Interviewer: Which surface of YafQ, the bacterial mRNA interferase toxin, does this nanobody cover?

The target sequence is: MRTIEYSTRFKKDYKRESKGQYRKTLDADLEAVLSLLLSDTPLPTKYKDHILIGNWGNYRECHIKPDLLLIYQLPDENTLSLARLGSHSELFS

The starting nanobody is: EVQLVESGGGLVQPGGSLTLSCAASGSISGILLSAWYRQAPGKKRELVAGIFKSGLTVYMDSVKGRFTISRDNAKNSVYLQMNSLRAEDTAVYYCAALHMGSRDFADYWGQGTLVTVSS

Backbone model:
Amino acid sequence: MRTIEYSTRFKKDYKRESKGQYRKTLDADLEAVLSLLLSDTPLPTKYKDHILIGNWGNYRECHIKPDLLLIYQLPDENTLSLARLGSHSELFS
Amino acid sequence: EVQLVESGGGLVQPGGSLTLSCAASGSISGILLSAWYRQAPGKKRELVAGIFKSGLTVYMDSVKGRFTISRDNAKNSVYLQMNSLRAEDTAVYYCAALHMGSRDFADYWGQGTLVTVSS
Repeated sequence: MRTIEYSTRFKKDYKRESKGQYRKTLDADLEAVLSLLLSDTPLPTKYKDHILIGNWGNYRECHIKPDLLLIYQLPDENTLSLARLGSHSELFS
Repeated sequence: EVQLVESGGGLVQPGGSLTLSCAASGSISGILLSAWYRQAPGKKRELVAGIFKSGLTVYMDSVKGRFTISRDNAKNSVYLQMNSLRAEDTAVYYCAALHMGSRDFADYWGQGTLVTVSS
């Protein structure tokens, strides 16, 4: 099972989303994804989990909701690093 | 600010049991993940067990069935029941609260409590 880390930017992203349109379900949705990622359980197809390229090399992205993205990294076998949380436009504008 | 204080560590024989306690100075009901970590000499700190805001629990594979994490929000406390202890469980155990609440983002860590499993 992995040790969890998260960036200052992720903390700001979370604070923003916790007050936005998904505020009522955000913690439950994160819990579901984090419990799978921490245990190295493959994400179900609905999350559309995939590797990012370019400036985001070595990062992964999954869809907690159709337009609520979690960007994360698995830098080694014992770490889960949370990088960004937000809509496509918020993260890739 | 939340302060975390661990207690309950000590010397125990293999096959024995210990209960670790983590007392928080403030409310822990809004914390997304409360956890116990451990670190043995020369090794990386590792997540032993966690309890999410909903009560969902996660465990490292080597402690499943032996350790139980629980939370008492009224007492602002998190517990780790450790049964069937083995020598490889020897480590300093840290309580952590990963607060992803809407006001303050901070990871809170205790100072650690030593567990030694030795015959």

Designer: It covers the target's N-terminal strand and the helical surface running from F10 to K15 and from D27 to S35. Each chain is numbered sequentially, without an antibody scheme. All structures and outcomes here are computed predictions about the interface, not measurements. Each variant is compared with the template, the best design so far.

Interviewer: What does L56I do in CDR2?

Designer: The binder's L56 rests against target E31. The substitution is a predicted gain and becomes the template. I56 only grazes target S35, but binder L32, L47 and S102 pick up contacts with target E31, R2 and K19, respectively. The benefit may come from how the whole nanobody settles.

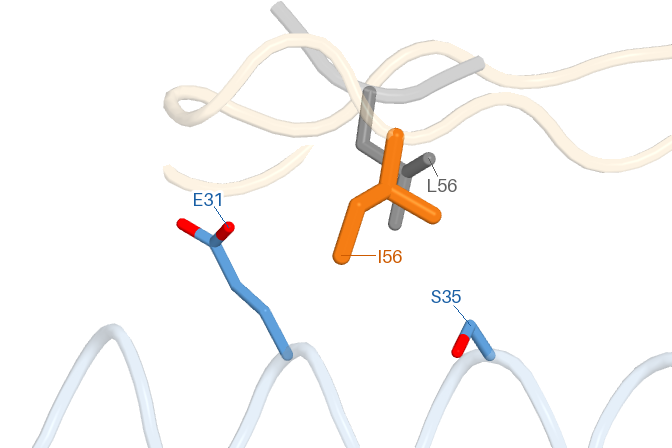
L56I near target E31 and S35, with the old side chain gray, the new one orange and target residues blue. The close-ups each come from a single predicted structure, whose polar contacts are dashed; the description keeps to bonds found in a majority of the models.

Interviewer: And A106T, in CDR3?

Designer: A106 lightly brushes target Y6. This variant is expected to be a weaker binder, so alanine stays. Threonine finds no steady partner, and binder D107 stops packing against Y6, although binder F105 adds a backbone hydrogen bond to target K11. A branched side chain may disturb the loop's fit.

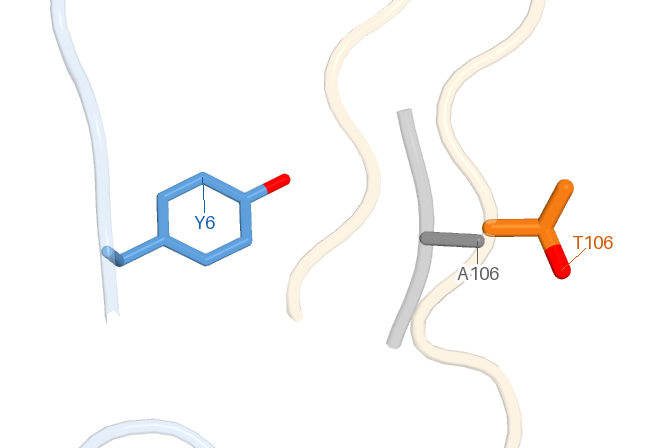
A106T beside target Y6.

Interviewer: What about Y59M?

Designer: Y59, in CDR2, has only marginal contact with target M1. Predicted binding is about the same, and the template stands. Methionine is just as peripheral, which probably explains why. Binder S102 loses its contact with target K19 at no evident cost.

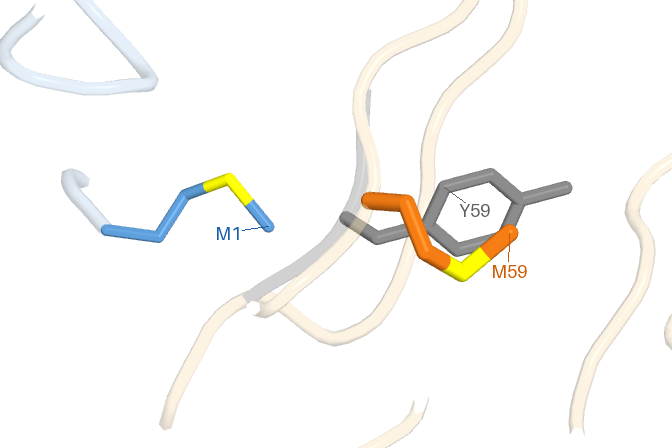
Y59M with target M1.

Interviewer: How does V58Y fare next door?

Designer: V58 sits against target M1 and S35. Tyrosine brings a large predicted loss and is dropped. It contacts target L38 instead, while binder L47 loses its packing with target R2, and binder D107 with target Y6. The ring is probably too bulky for the space valine fills.

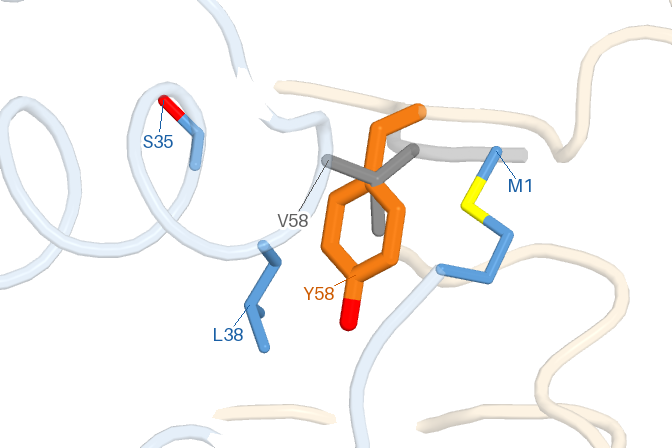
V58Y among target M1, S35 and L38.

Interviewer: What happens with L98I?

Designer: L98, in CDR3, leans on target Y6. The result is a predicted loss, so leucine remains. Isoleucine only skims target I4 and Y6, and binder L32 loses contact with target D27. Branching closer to the backbone seems to leave it less able to reach the tyrosine ring.

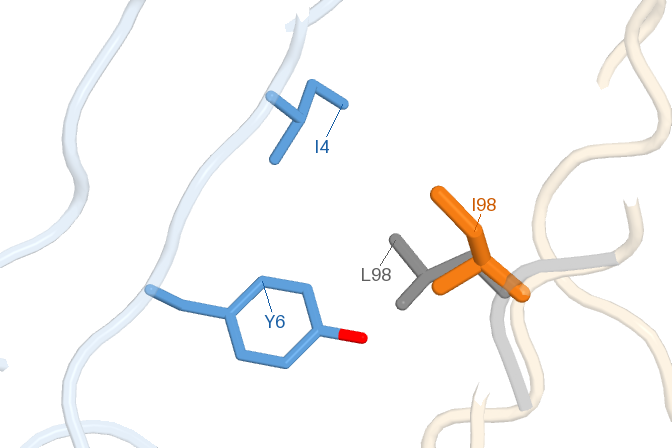
L98I near target I4 and Y6.

Interviewer: And M100L, further along that loop?

Designer: M100 lies against target Y14 and makes a backbone hydrogen bond to it. The prediction hardly moves, and the template keeps methionine. Leucine preserves the packing, though the hydrogen bond goes, as does binder S102's contact with target K19. Hydrophobic cover for Y14 may be what counts here.

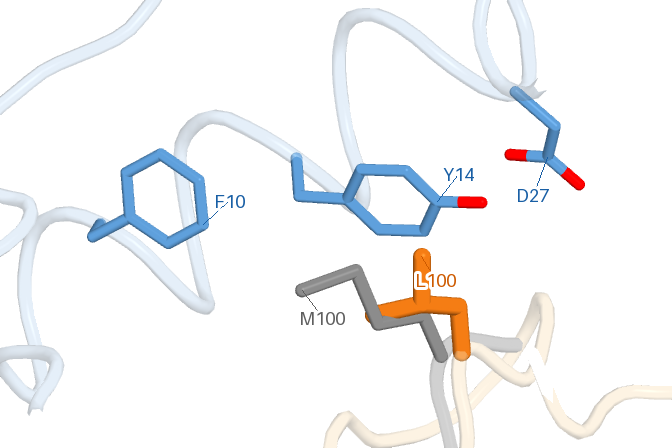
M100L with target F10, Y14 and D27.

Interviewer: What does K53P do in CDR2?

Designer: K53 forms a salt bridge with target D27 in the starting design, but in the template it only brushes D27 and E31. Proline is expected to give a weaker binder and is not kept. It grazes E31, while binder L32 and S102 lose their contacts with target D27 and K19. Proline may constrain the loop unfavorably, or the positive charge may be missed near those acidic residues.

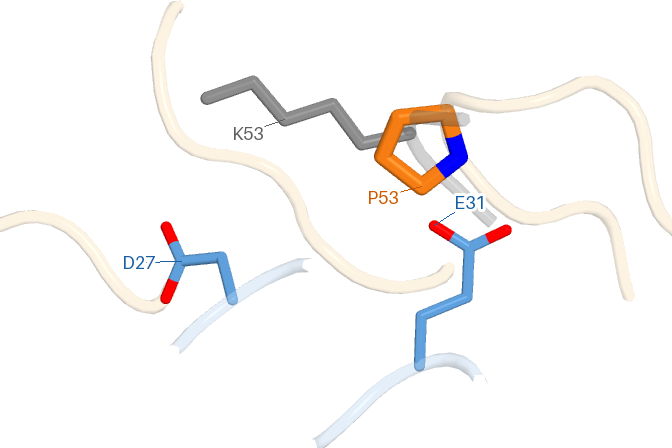
K53P beside target D27 and E31.

Interviewer: How about its neighbor, with S54N?

Designer: S54 hydrogen-bonds to target E31 through both backbone and side chain. There is no clear predicted change, so serine stays. Asparagine retains only the backbone bond. Binder K53, V58 and M100 gain contacts with target E31, S39 and D27, while binder L32, L47 and F52 lose theirs with target D27, R2 and E31. These shifts may roughly cancel.

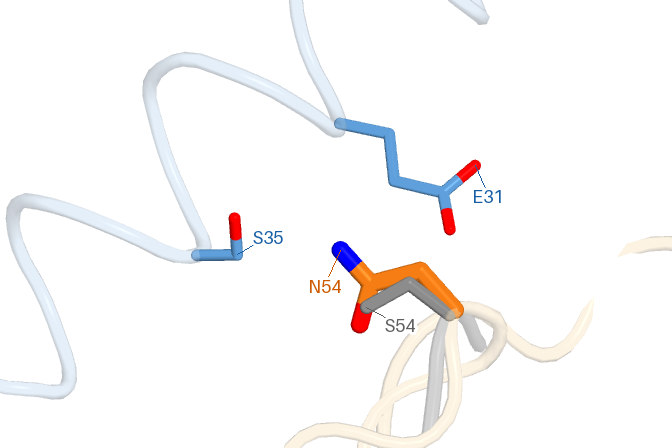
S54N near target E31 and S35, with the old binder overlaid on the new pose.

Interviewer: What comes of F105V in CDR3?

Designer: F105 spreads across target Y6, F10, K11 and Y14. The variant is expected to be a stronger binder and becomes the template. Valine keeps Y6, K11 and Y14 but gives up F10. The contacts alone don't explain the gain; perhaps a compact hydrophobic group fits more easily between strand and helix.

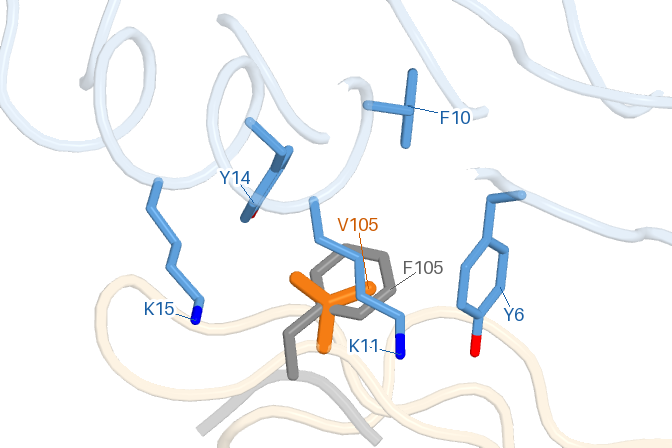
F105V among target Y6, F10, K11, Y14 and K15.

Interviewer: And S102Q?

Designer: S102, also in CDR3, touches target K19. Predicted binding holds level, and the substitution is left out. Glutamine packs against target S18 and K19 and hydrogen-bonds to the S18 backbone. The cost of ordering and desolvating a longer polar side chain may offset those additions.

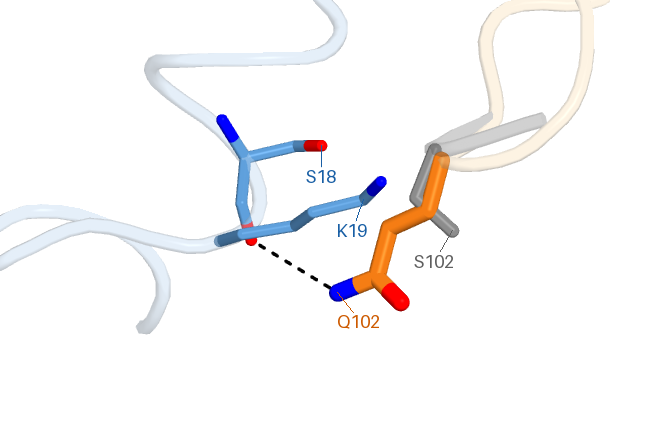
S102Q with target S18 and K19.

Interviewer: What does V105I do?

Designer: V105 nestles against target Y6, K11 and Y14. Isoleucine gives a predicted loss, so valine is retained. It keeps those partners and also reaches target K15, but binder S102 comes away from target K19. With phenylalanine also behind valine, the site appears to favor the smaller side chain.

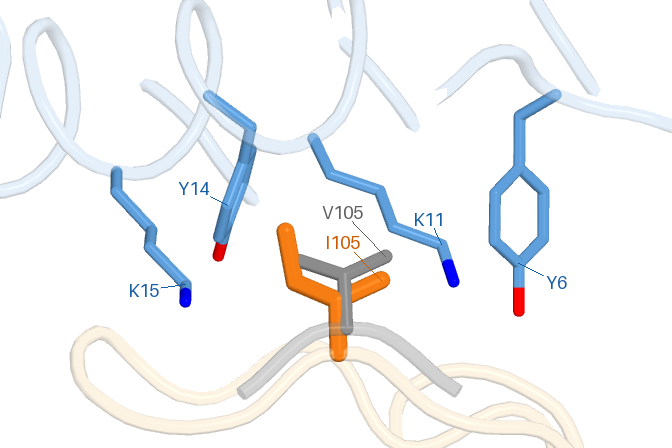
V105I among target Y6, K11, Y14 and K15.

Interviewer: How does D107T turn out?

Designer: D107, in CDR3, packs against target Y6 and forms backbone and side-chain hydrogen bonds with it. This is a predicted gain, carried into the template. Threonine keeps the bonds without the packing, and the binder's framework K44 gains a salt bridge to target D76. That bridge may help, and a neutral hydroxyl may be cheaper to bury than a carboxylate.

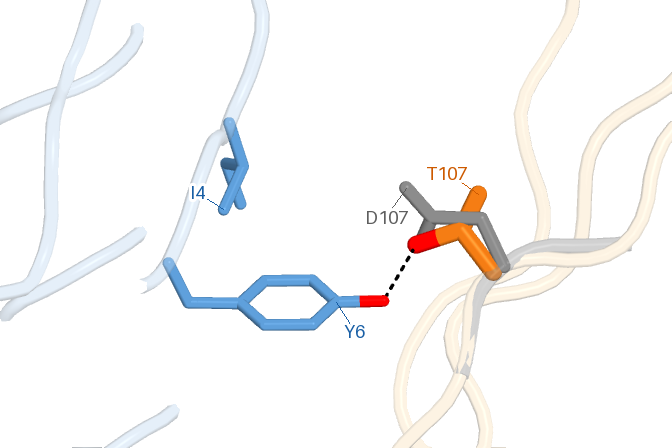
D107T near target I4 and Y6.

Interviewer: What about Y59H?

Designer: Y59 still only skims target M1. The variant is expected to bind about as well as the template, which stays as it is. Histidine makes the same faint contact, so its smaller ring probably has little to act on.

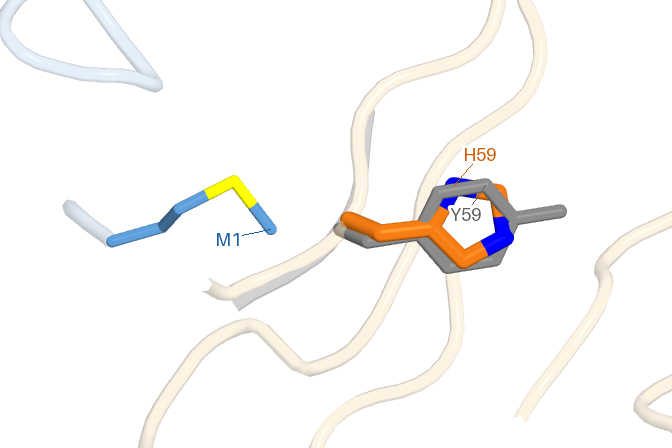
Y59H beside target M1.

Interviewer: And R103L, in CDR3?

Designer: In this template, R103 scarcely reaches target K15. The prediction shows neither gain nor loss, and arginine remains. Leucine is equally marginal, suggesting that this side chain matters little. The bridge from binder K44 to target D76 disappears, which argues against it being the main benefit of D107T.

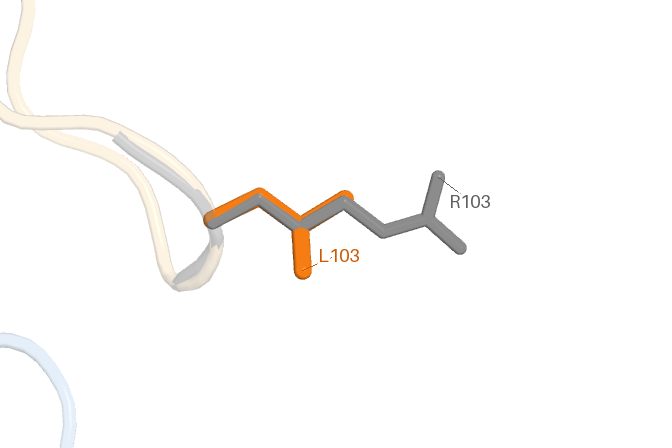
R103L, with no target residue close enough to be drawn.

Interviewer: What happens with Y59V?

Designer: The tyrosine has just its glancing contact with target M1. Predicted binding is essentially unchanged, and so is the template. Valine also grazes M1. Like methionine and histidine, it suggests that this position lies at the edge of the interface.

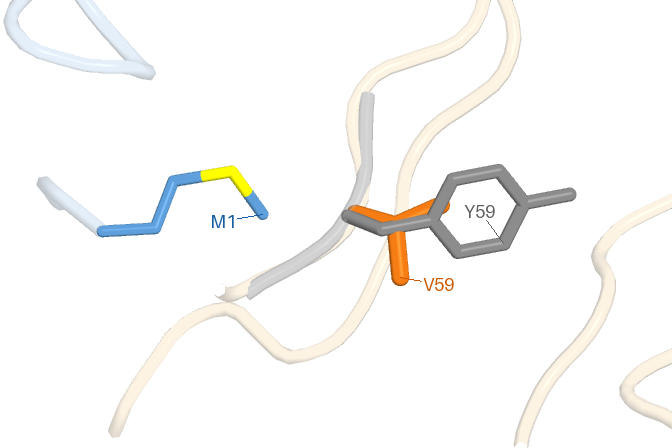
Y59V near target M1.

Interviewer: What does S54N do on the current template?

Designer: S54 still makes its backbone and side-chain hydrogen bonds to target E31. Here the substitution is a predicted loss, so serine is kept. Asparagine trades the side-chain bond for packing, binder K53 adds a backbone bond to E31, and binder K44 loses its bridge to target D76. Serine's hydroxyl bond goes on both templates, and perhaps only the earlier rearrangement makes up for it.

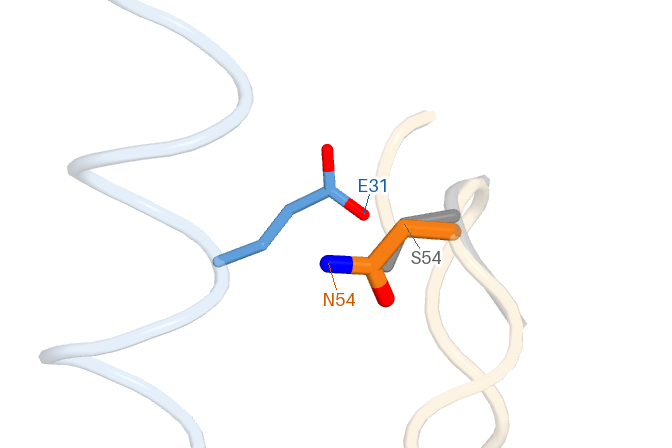
S54N beside target E31.

Interviewer: Which design comes out best overall?

Designer: The one carrying L56I, F105V and D107T, which is expected to be a far stronger binder than the start and has a confidently predicted interface.

Its sequence is: EVQLVESGGGLVQPGGSLTLSCAASGSISGILLSAWYRQAPGKKRELVAGIFKSGITVYMDSVKGRFTISRDNAKNSVYLQMNSLRAEDTAVYYCAALHMGSRDVATYWGQGTLVTVSS

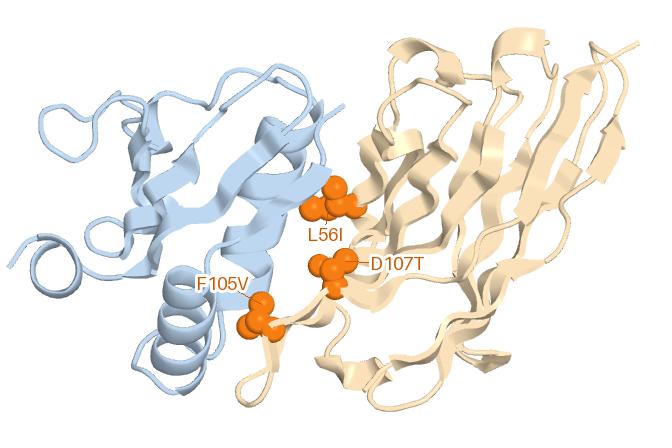
The whole final complex, with the target pale blue, the binder pale orange and side chains that differ from the start as orange spheres.

Interviewer: So what does this target want from a binder?

Designer: The predictions favor a closely fitted CDR3 over target Y6, K11 and Y14. On the binder, that means leucine at 98, methionine or leucine at 100, compact valine at 105, small alanine at 106 and a hydrogen-bonding threonine at 107.

In CDR2, they favor serine at 54 to bond with target E31, isoleucine at 56, and valine at 58 against target M1 and S35. Binder L32 and F52 also cover that helix, and framework Y37, L47 and M60 cover the target's N-terminus, though no variant tests them. Binder positions 59, 102 and 103 tolerate the substitutions tried without predicted benefit.

The predictions argue against a bulky ring at 58, proline at 53, asparagine at 54, beta-branching at 98 or 106, and side chains larger than valine at 105, even when they touch more of the target.